The target is a DRBM domain-containing protein from Rhizoctonia solani.

Target sequence: MAFSANPNDFVMRLNNMLQAQGRLADLSWRETNTAVIGPAHGPEWTIAALINGQEYGWGTHRTKQGARHEAARMTLRNLEMIDMVDE

Starting nanobody, numbered sequentially along the chain: QVQLQESGGGLVQPGGSLRLSCAASGSISSANSVGWYRQAPGKQREPVAISFRDGGTEYAEPVKGRFTISRDNAQNKVYLQMNSLKPEDTAVYYCWLLFRSEFSTSWGQGTQVTVSS

In silico complex, binder last:
């Protein structure tokens, strides 16, 4: 999206959180592209963020960047609840 | 280790509904997230739905508007209400938990859902 100054860059936040914990090397992404029915539609992406091979978040979106954004958001939500008491 | 057992699968016609249940052998109130995945023959397991400890939910695009995840912490159960079922929903459905205190997850044994005329 053209709003690149958005403070909710979840992929950057996830990378930064994991780097601060010494765990960035454990992060990997699984990307799956599926056909979308209809002549006006492109492929749909499912992206999962894995930490040591376990899924912590996933996103689906018609663009790869959108799916990664959503996967990172979900992963941060799970990691923040694991690492911190609810606020 | 929490054990998970799914039930409620079966054969249903297109457009029909099913409600899947997942019984946990221990408390699910300590889980950060509960969810459902599915796997069709010859395909990778894919996400379906997740329910966060704070009450939020998320759904994969193919099921949005048709499926609803819920949890009952008092009974240690997770549910998946599946409406407007389609043949492409045919899969083994797995219950899943992500525990708060460690990287540990638990998976159920799966329940078969077949959507066919």
């Amino acid at each position: 999206m053209a709003f690149s100054a958005n403070p909710n860059d979840f992929v950057m936040r996830l990378n930064n959180m994991l780097q601060a914990q010494g765990r960035l090397a454990d992060l990997s992404w699984r990307e799956t592209n599926t056909a979308v029915i209809g002549p006006a539609h492109g492929p749909e992406w499912t992206i999962a963020a894995l930490i040591n091979g376990q899924e912590y978040g996933w996103g689906t979106h018609r663009t790869k960047q959108g799916a990664r954004h959503e996967a990172a958001r979900m992963t941060l939500r799970n990691l923040e609840m694991i690492d911190m008491v609810d606020e | 280790q929490v054990q998970l057992q799914e039930s409620g699968g079966g054969l249903v016609q297109p457009g029909g509904s099913l409600r899947l249940s997942c019984a946990a052998s221990g408390s699910i109130s300590s889980a950060n997230s509960v969810g459902w995945y599915r796997q069709a023959p010859g395909k990778q397991r894919e996400p379906v739905a997740i329910s966060f400890r704070d009450g939020g939910t998320e759904y994969a695009e193919p099921v949005k508007g048709r499926f609803t995840i819920s949890r009952d912490n008092a009974q240690n159960k997770v549910y998946l209400q599946m409406n407007s079922l389609k043949p492409e929903d045919t899969a083994v459905y797995y219950c899943w938990l992500l525990f708060r205190s460690e990287f540990s997850t638990s998976w159920g044994q799966g329940t078969q859902v077949t959507v066919s005329s």

All structures and outcomes here are computed, and none has been confirmed by experiment.

What does the binder edit N32->L do to binding?

Prediction: Nothing. The starting design remains the reference, the best design so far. In CDR1, N32 hydrogen-bonds to the backbone of target N78 and rests against M81 and I82. Leucine keeps only the I82 contact, while binder E58 gains a salt bridge to target R77, which may offset the loss.

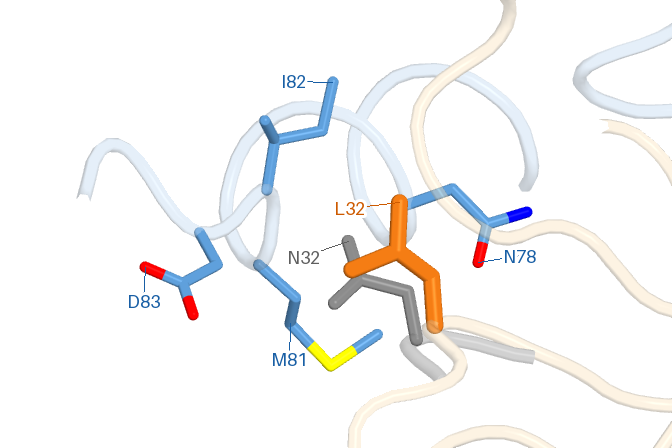
N32->L near target N78, M81, I82 and D83, with the old side chain gray, the new one orange and target residues blue. The close-ups each come from a single predicted structure, whose polar contacts are dashed; the description keeps to bonds found in a majority of the models.

Would you expect S33->Q to help this binder engage the target?

Prediction: No, it should greatly hinder engagement. The small S33 of CDR1 hydrogen-bonds to N78 on a target helix, whereas the mutant cannot be placed reliably on the target. Glutamine can also form hydrogen bonds, so its extra length is the likelier problem.

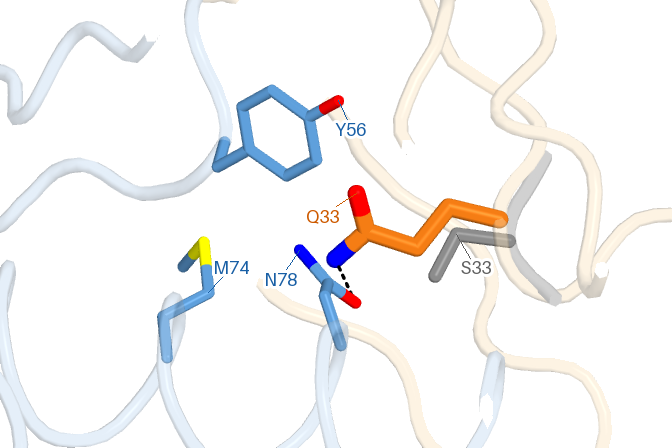
S33->Q beside target Y56, M74 and N78.

Claim: the F103->Q mutant is a better binder than the reference. Agree or disagree?

Prediction: Agree, it is expected to bind better, and it becomes the reference. In CDR3, F103 lies against target Y56. Q103 hydrogen-bonds to target R23 and makes a backbone hydrogen bond with Y56, and binder E58 gains a salt bridge to target R77. An amide seems to suit this site because it can accept a hydrogen bond from arginine.

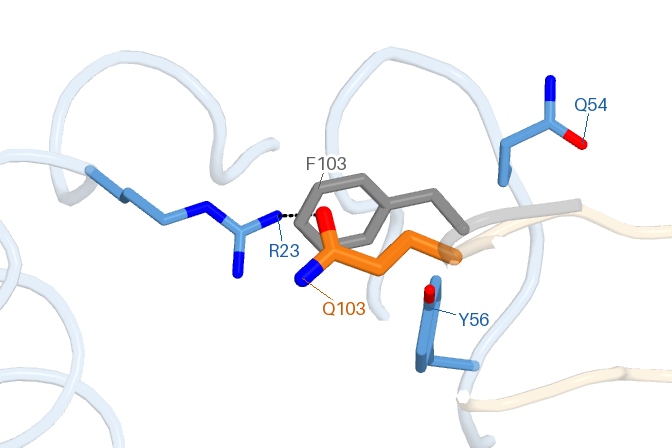
F103->Q with target R23, Q54 and Y56.

How does predicted affinity change with T57->R?

Prediction: It holds steady, and the edit is not kept. Neither residue makes a lasting contact with the target from this CDR2 position, which probably explains why the added charge matters little. Binder N32 gains a hydrogen bond to target N78, without evident benefit.

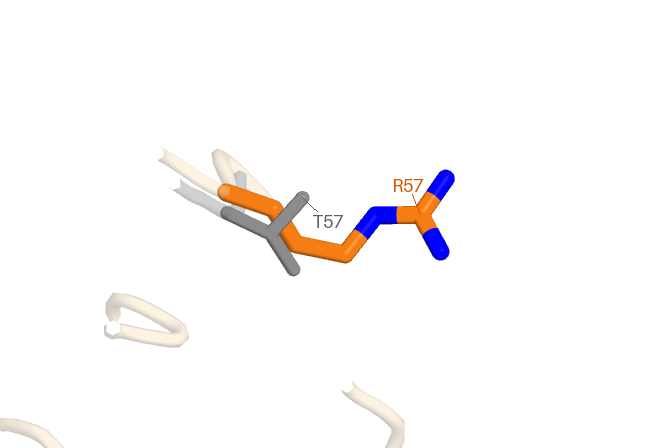
T57->R, with no target residue near enough to be drawn.

Would ordering I50->L with G56->Y give me a better binder than I have now?

Prediction: No, a far worse binder is expected. In CDR2, I50 touches target W58 and M74, but leucine keeps only W58. The new tyrosine leans on target R77, which glycine hardly reaches. The salt bridge from binder E58 to R77 disappears, as does the hydrogen bond from binder Q103 to target R23. Either edit could be responsible.

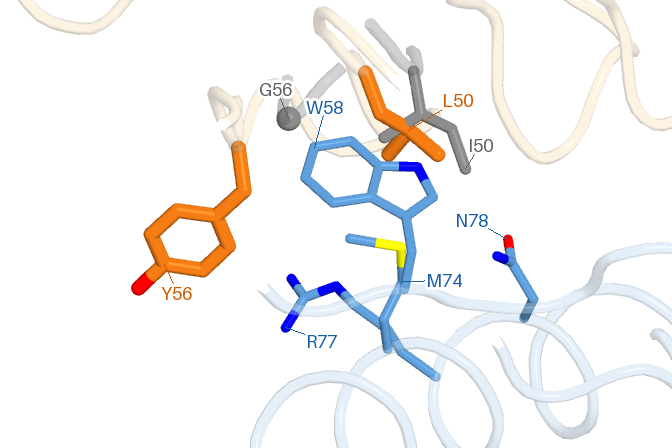
I50->L and G56->Y among target W58, M74, R77 and N78.

Will the target be bound less tightly after I50->L with T105->Y?

Prediction: Yes, modelled binding is far weaker. L50 only grazes target W58, M74 and N78. In CDR3, tyrosine lies against target Q54 but gives up the hydrogen bonds T105 makes there. Binder Q44, E58 and Q103 also lose polar links to target T32, R77 and Y56, respectively. Both mutants containing L50 fare badly, suggesting that isoleucine's branching fits this hydrophobic patch better, though that edit is never tested alone.

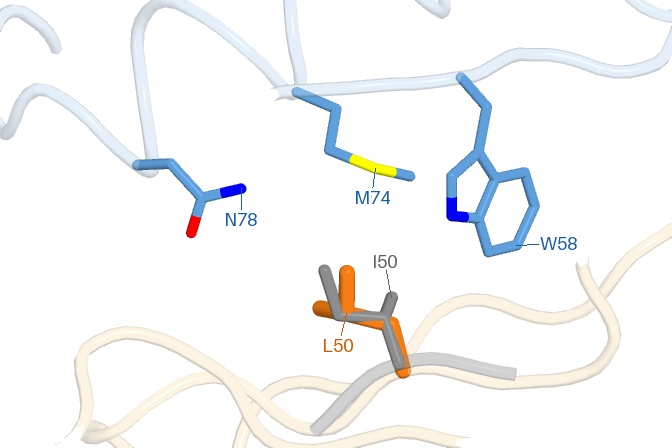
I50->L near target W58, M74 and N78.

Which verdict describes the effect of L98->K on binding?

Prediction: Decline. The computed loss is large. L98 in CDR3 sits against target Y56 and N78, and with lysine no convincing bound arrangement emerges. A plausible reason is the cost of burying a charge where a nonpolar side chain meets an aromatic ring.

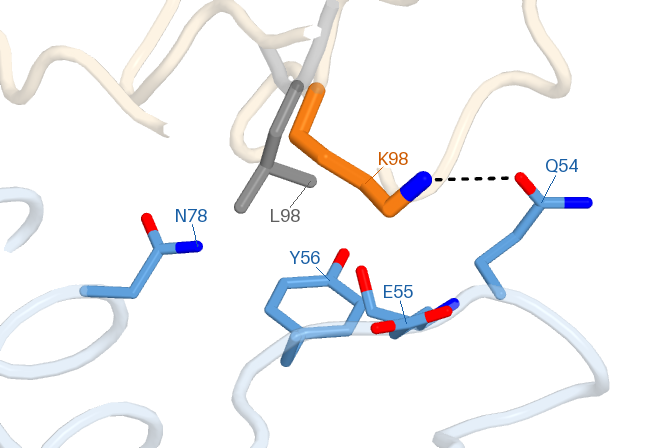
L98->K with target Q54, E55, Y56 and N78.

Would you expect N32->S to help the binder engage?

Prediction: No, modelled engagement seems unaffected, and N32 stays. The shorter serine loses the hydrogen bond to the backbone of target N78 and finds no stable partner. As with leucine here, that bond appears dispensable in this setting.

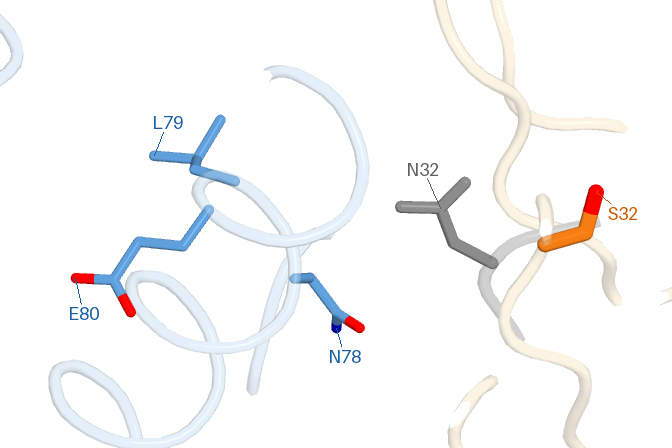
N32->S near target N78, L79 and E80.

Claim: the Y59->Q mutant binds better than the reference. Agree or disagree?

Prediction: Disagree; expected binding is about equal, so the reference stands. Y59 in CDR2 only brushes target W58 and T60, and glutamine brushes W58 alone. The aromatic ring appears to contribute little from this peripheral position.

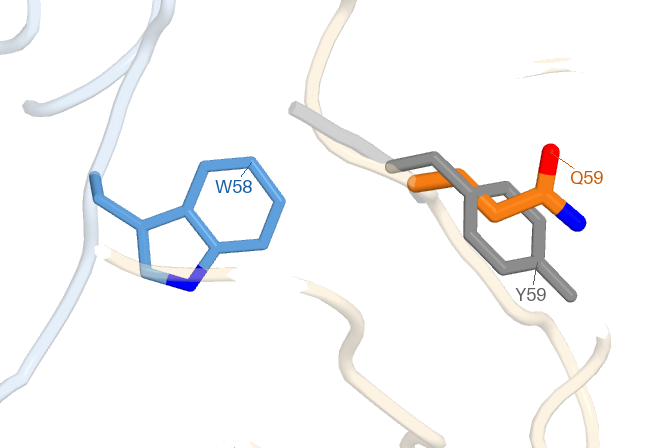
Y59->Q beside target W58.

What happens to predicted affinity with R100->H?

Prediction: It stays about level, and R100 is retained. This CDR3 arginine forms a salt bridge with target E80. Histidine instead contacts target I82 and D86, hydrogen-bonding to the latter, while binder Q103 loses its backbone hydrogen bond with target Y56. The gains and losses may roughly cancel.

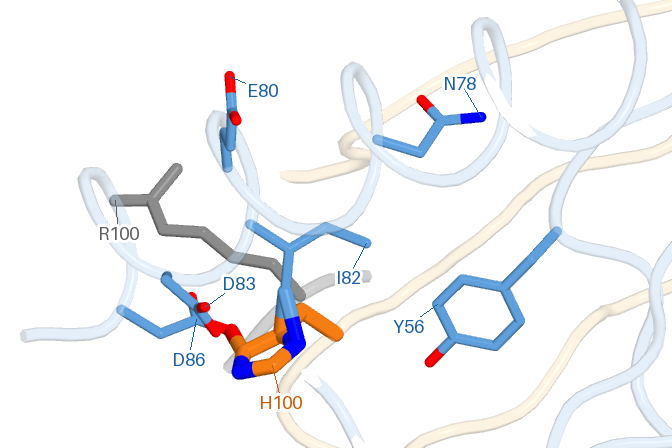
R100->H among target residues including E80, I82 and D86.

Would ordering Y59->A with S101->R give me a better binder?

Prediction: Yes, a better binder is expected, and both edits enter the reference. The contacts do not explain why. A59 only skims target W58, neither serine nor arginine at CDR3 position 101 holds a lasting contact, and binder Q103 loses its hydrogen bond to target R23. Neither edit can be credited separately.

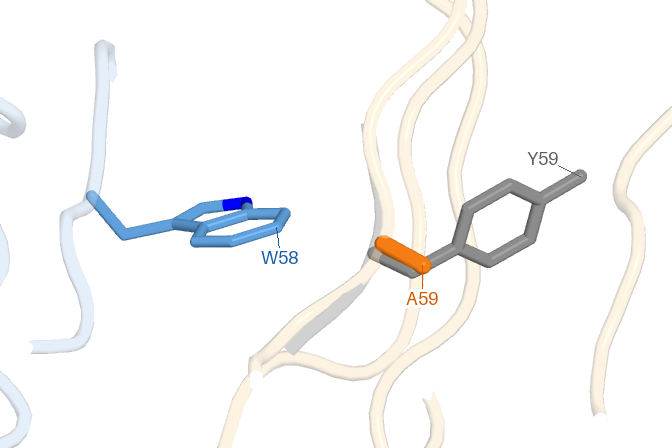
Y59->A beside target W58.

Will the target be held less tightly after Q103->F?

Prediction: Yes, computed binding weakens. In this reference Q103 only lightly touches target R23, Q54 and Y56. Phenylalanine settles against R23 and Y56, but binder W96 and W107 both lose contact with target E55. The ring may gain its local fit at the expense of neighboring packing.

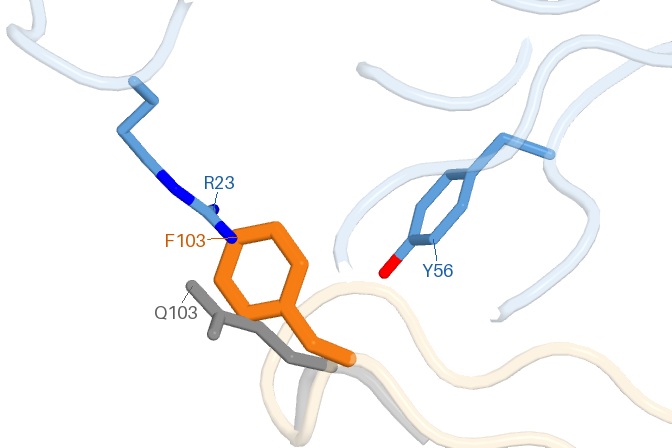
Q103->F with target R23 and Y56.

What is the binding consequence of A59->S?

Prediction: None. Serine, like alanine, scarcely reaches target W58, and its hydroxyl adds no bond to the target. A59 stays, at a position that seems tolerant of both size and polarity.

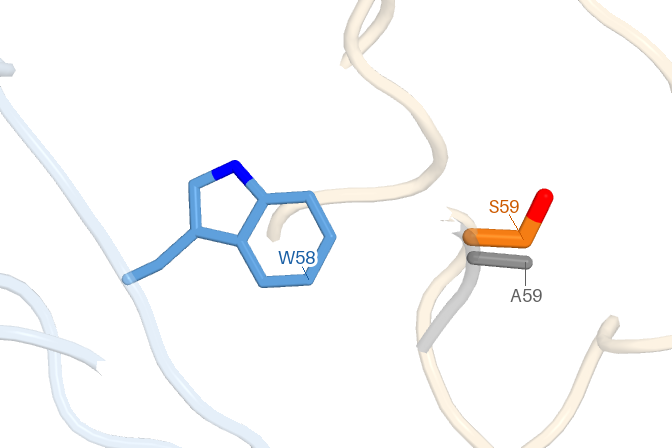
A59->S beside target W58.

Would you expect T105->N to help this binder engage the target?

Prediction: Yes, it should help, and the mutant becomes the reference. Asparagine keeps the backbone hydrogen bond with target Q54, trades threonine's side-chain bond to Q54 for one to the backbone of target E55, and nestles against both residues. Its longer reach may suit this strand. Elsewhere, binder N32 and F52 gain contact with target I82 and M81, respectively, and binder R100 forms a salt bridge with target D86.

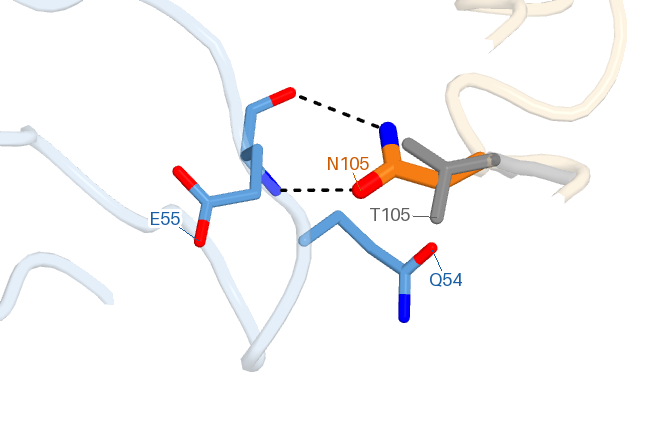
T105->N with target Q54 and E55.

Claim: the F52->D mutant is a better binder than the reference. Agree or disagree?

Prediction: Disagree; it is expected to bind far worse. F52 in CDR2 covers target M74, R77, N78 and M81 along a helix. Aspartate offers only a salt bridge to R77, and binder N32, Y37 and E58 lose interactions with target N78, E55 and M74, respectively. A charge pair apparently cannot replace a broad ring lying against methionines.

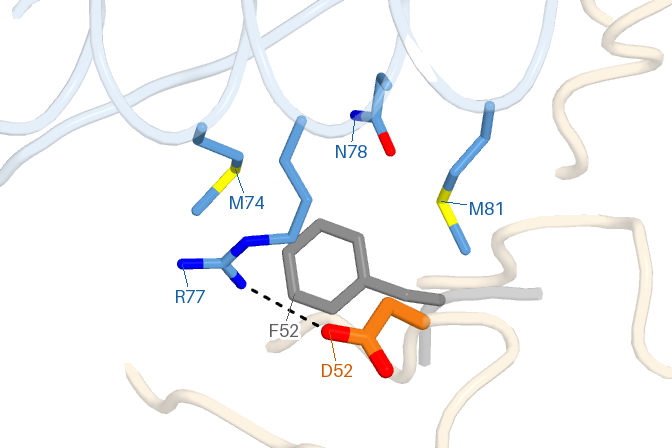
F52->D among target M74, R77, N78 and M81.

How does predicted affinity respond to S33->R?

Prediction: It falls sharply. Serine hydrogen-bonds to target N78, while the arginine mutant yields no dependable complex. Neutral glutamine behaves the same way here, which points to limited room more than to charge.

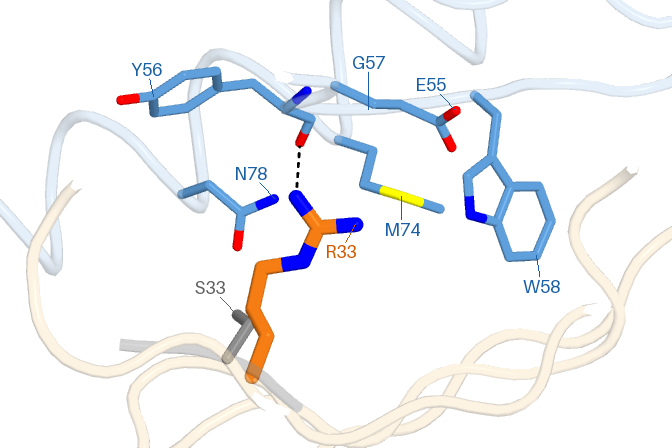
S33->R among target residues including Y56, W58, M74 and N78.

Would ordering N32->S with N105->S improve on the binder I have?

Prediction: No, expected binding is far worse. N32 now bonds to target N78 and I82, and serine keeps only the link to the N78 backbone. S105 hydrogen-bonds to target Q54 but lets go of E55. Binder E58, R100 and W107 also lose interactions with target M74, D86 and E55, respectively. The earlier neutral result for N32->S casts suspicion on position 105, but N32 is more engaged in this reference, so the blame remains uncertain.

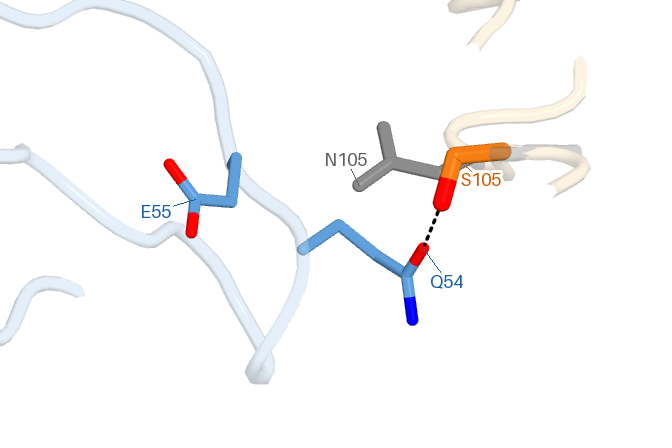
N105->S with target Q54 and E55.

Will the target be bound less tightly after R53->F with L98->Y?

Prediction: Yes, modelled binding is much weaker, with no trustworthy placement on the target. In the reference, R53 of CDR2 forms a salt bridge with target D86, and L98 fits against target Y56 and N78. Phenylalanine cannot supply that charge, and tyrosine may crowd the leucine site, but their effects cannot be separated.

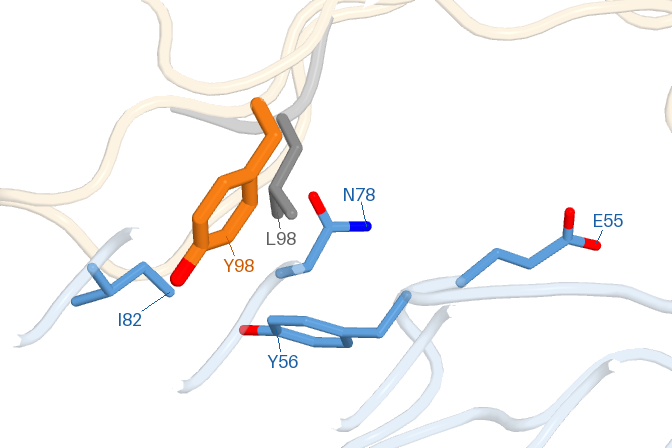
L98->Y among target E55, Y56, N78 and I82.

Which word describes the effect of Q103->F on binding, now that N105 is present?

Prediction: Decline. Q103 here hydrogen-bonds to target R23 and Y56 and touches I82. Phenylalanine rests on Y56 and I82 without those bonds, and binder E58 loses its hold on target M74 and R77. The predicted preference for glutamine thus persists as the surrounding sequence changes.

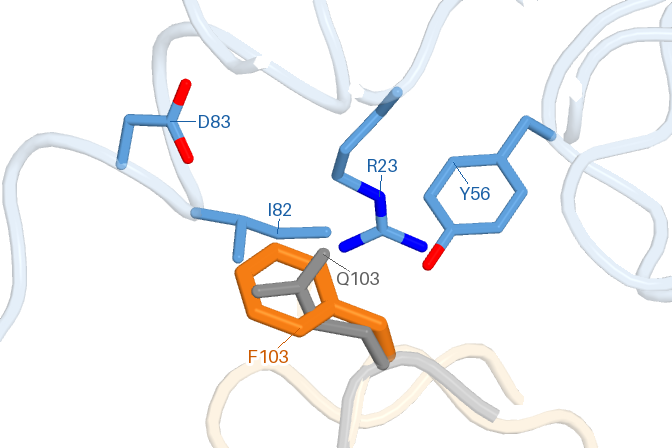
Q103->F near target R23, Y56, I82 and D83.

The best design overall carries Y59->A, S101->R, F103->Q and T105->N. It is predicted to bind far better than the starting nanobody, with a confidently modelled interface.

Final sequence: QVQLQESGGGLVQPGGSLRLSCAASGSISSANSVGWYRQAPGKQREPVAISFRDGGTEAAEPVKGRFTISRDNAQNKVYLQMNSLKPEDTAVYYCWLLFRREQSNSWGQGTQVTVSS

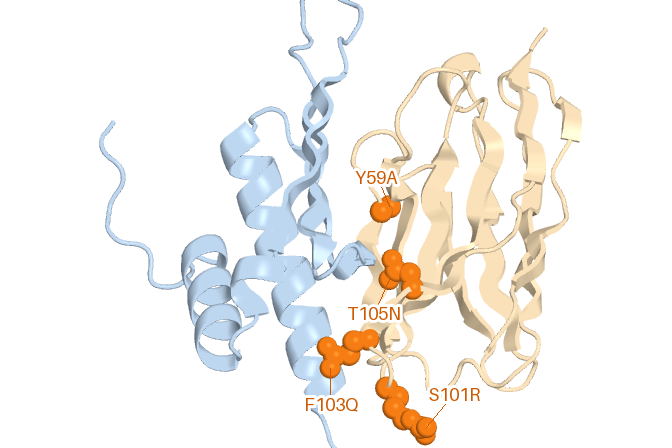
The final complex, with the target pale blue, the binder pale orange and side chains that differ from the start as orange spheres.

Against this target, the predictions favor a closely fitted, largely hydrophobic center: binder I50 against target W58 and M74, an aromatic F52 across the helix from target M74 to M81, and an aliphatic L98 against target Y56 and N78. Beside them, binder position 33 appears to need a small polar residue, with serine bonding to target N78.

Around that center, they favor amides in CDR3, with Q103 reaching target R23 and Y56, and N105 lying along target Q54 and E55. In the final model, binder D54 and E58 pair with target R77, E58 also with R73, and binder R53 and R100 with target D86. Binder Y37, R45, W96 and W107 gather around target E55, and binder P47 and A60 meet target W58, though these positions are untested. Binder positions 57, 59 and 100 tolerate the single edits tried, as does 32 before N105 is introduced.

The predictions argue against long side chains at binder position 33, aspartate at 52, lysine at 98 and phenylalanine at 103. On the less certain evidence of paired edits, they also discourage leucine at 50, phenylalanine at 53, tyrosine at 56 or 98, and serine or tyrosine at 105.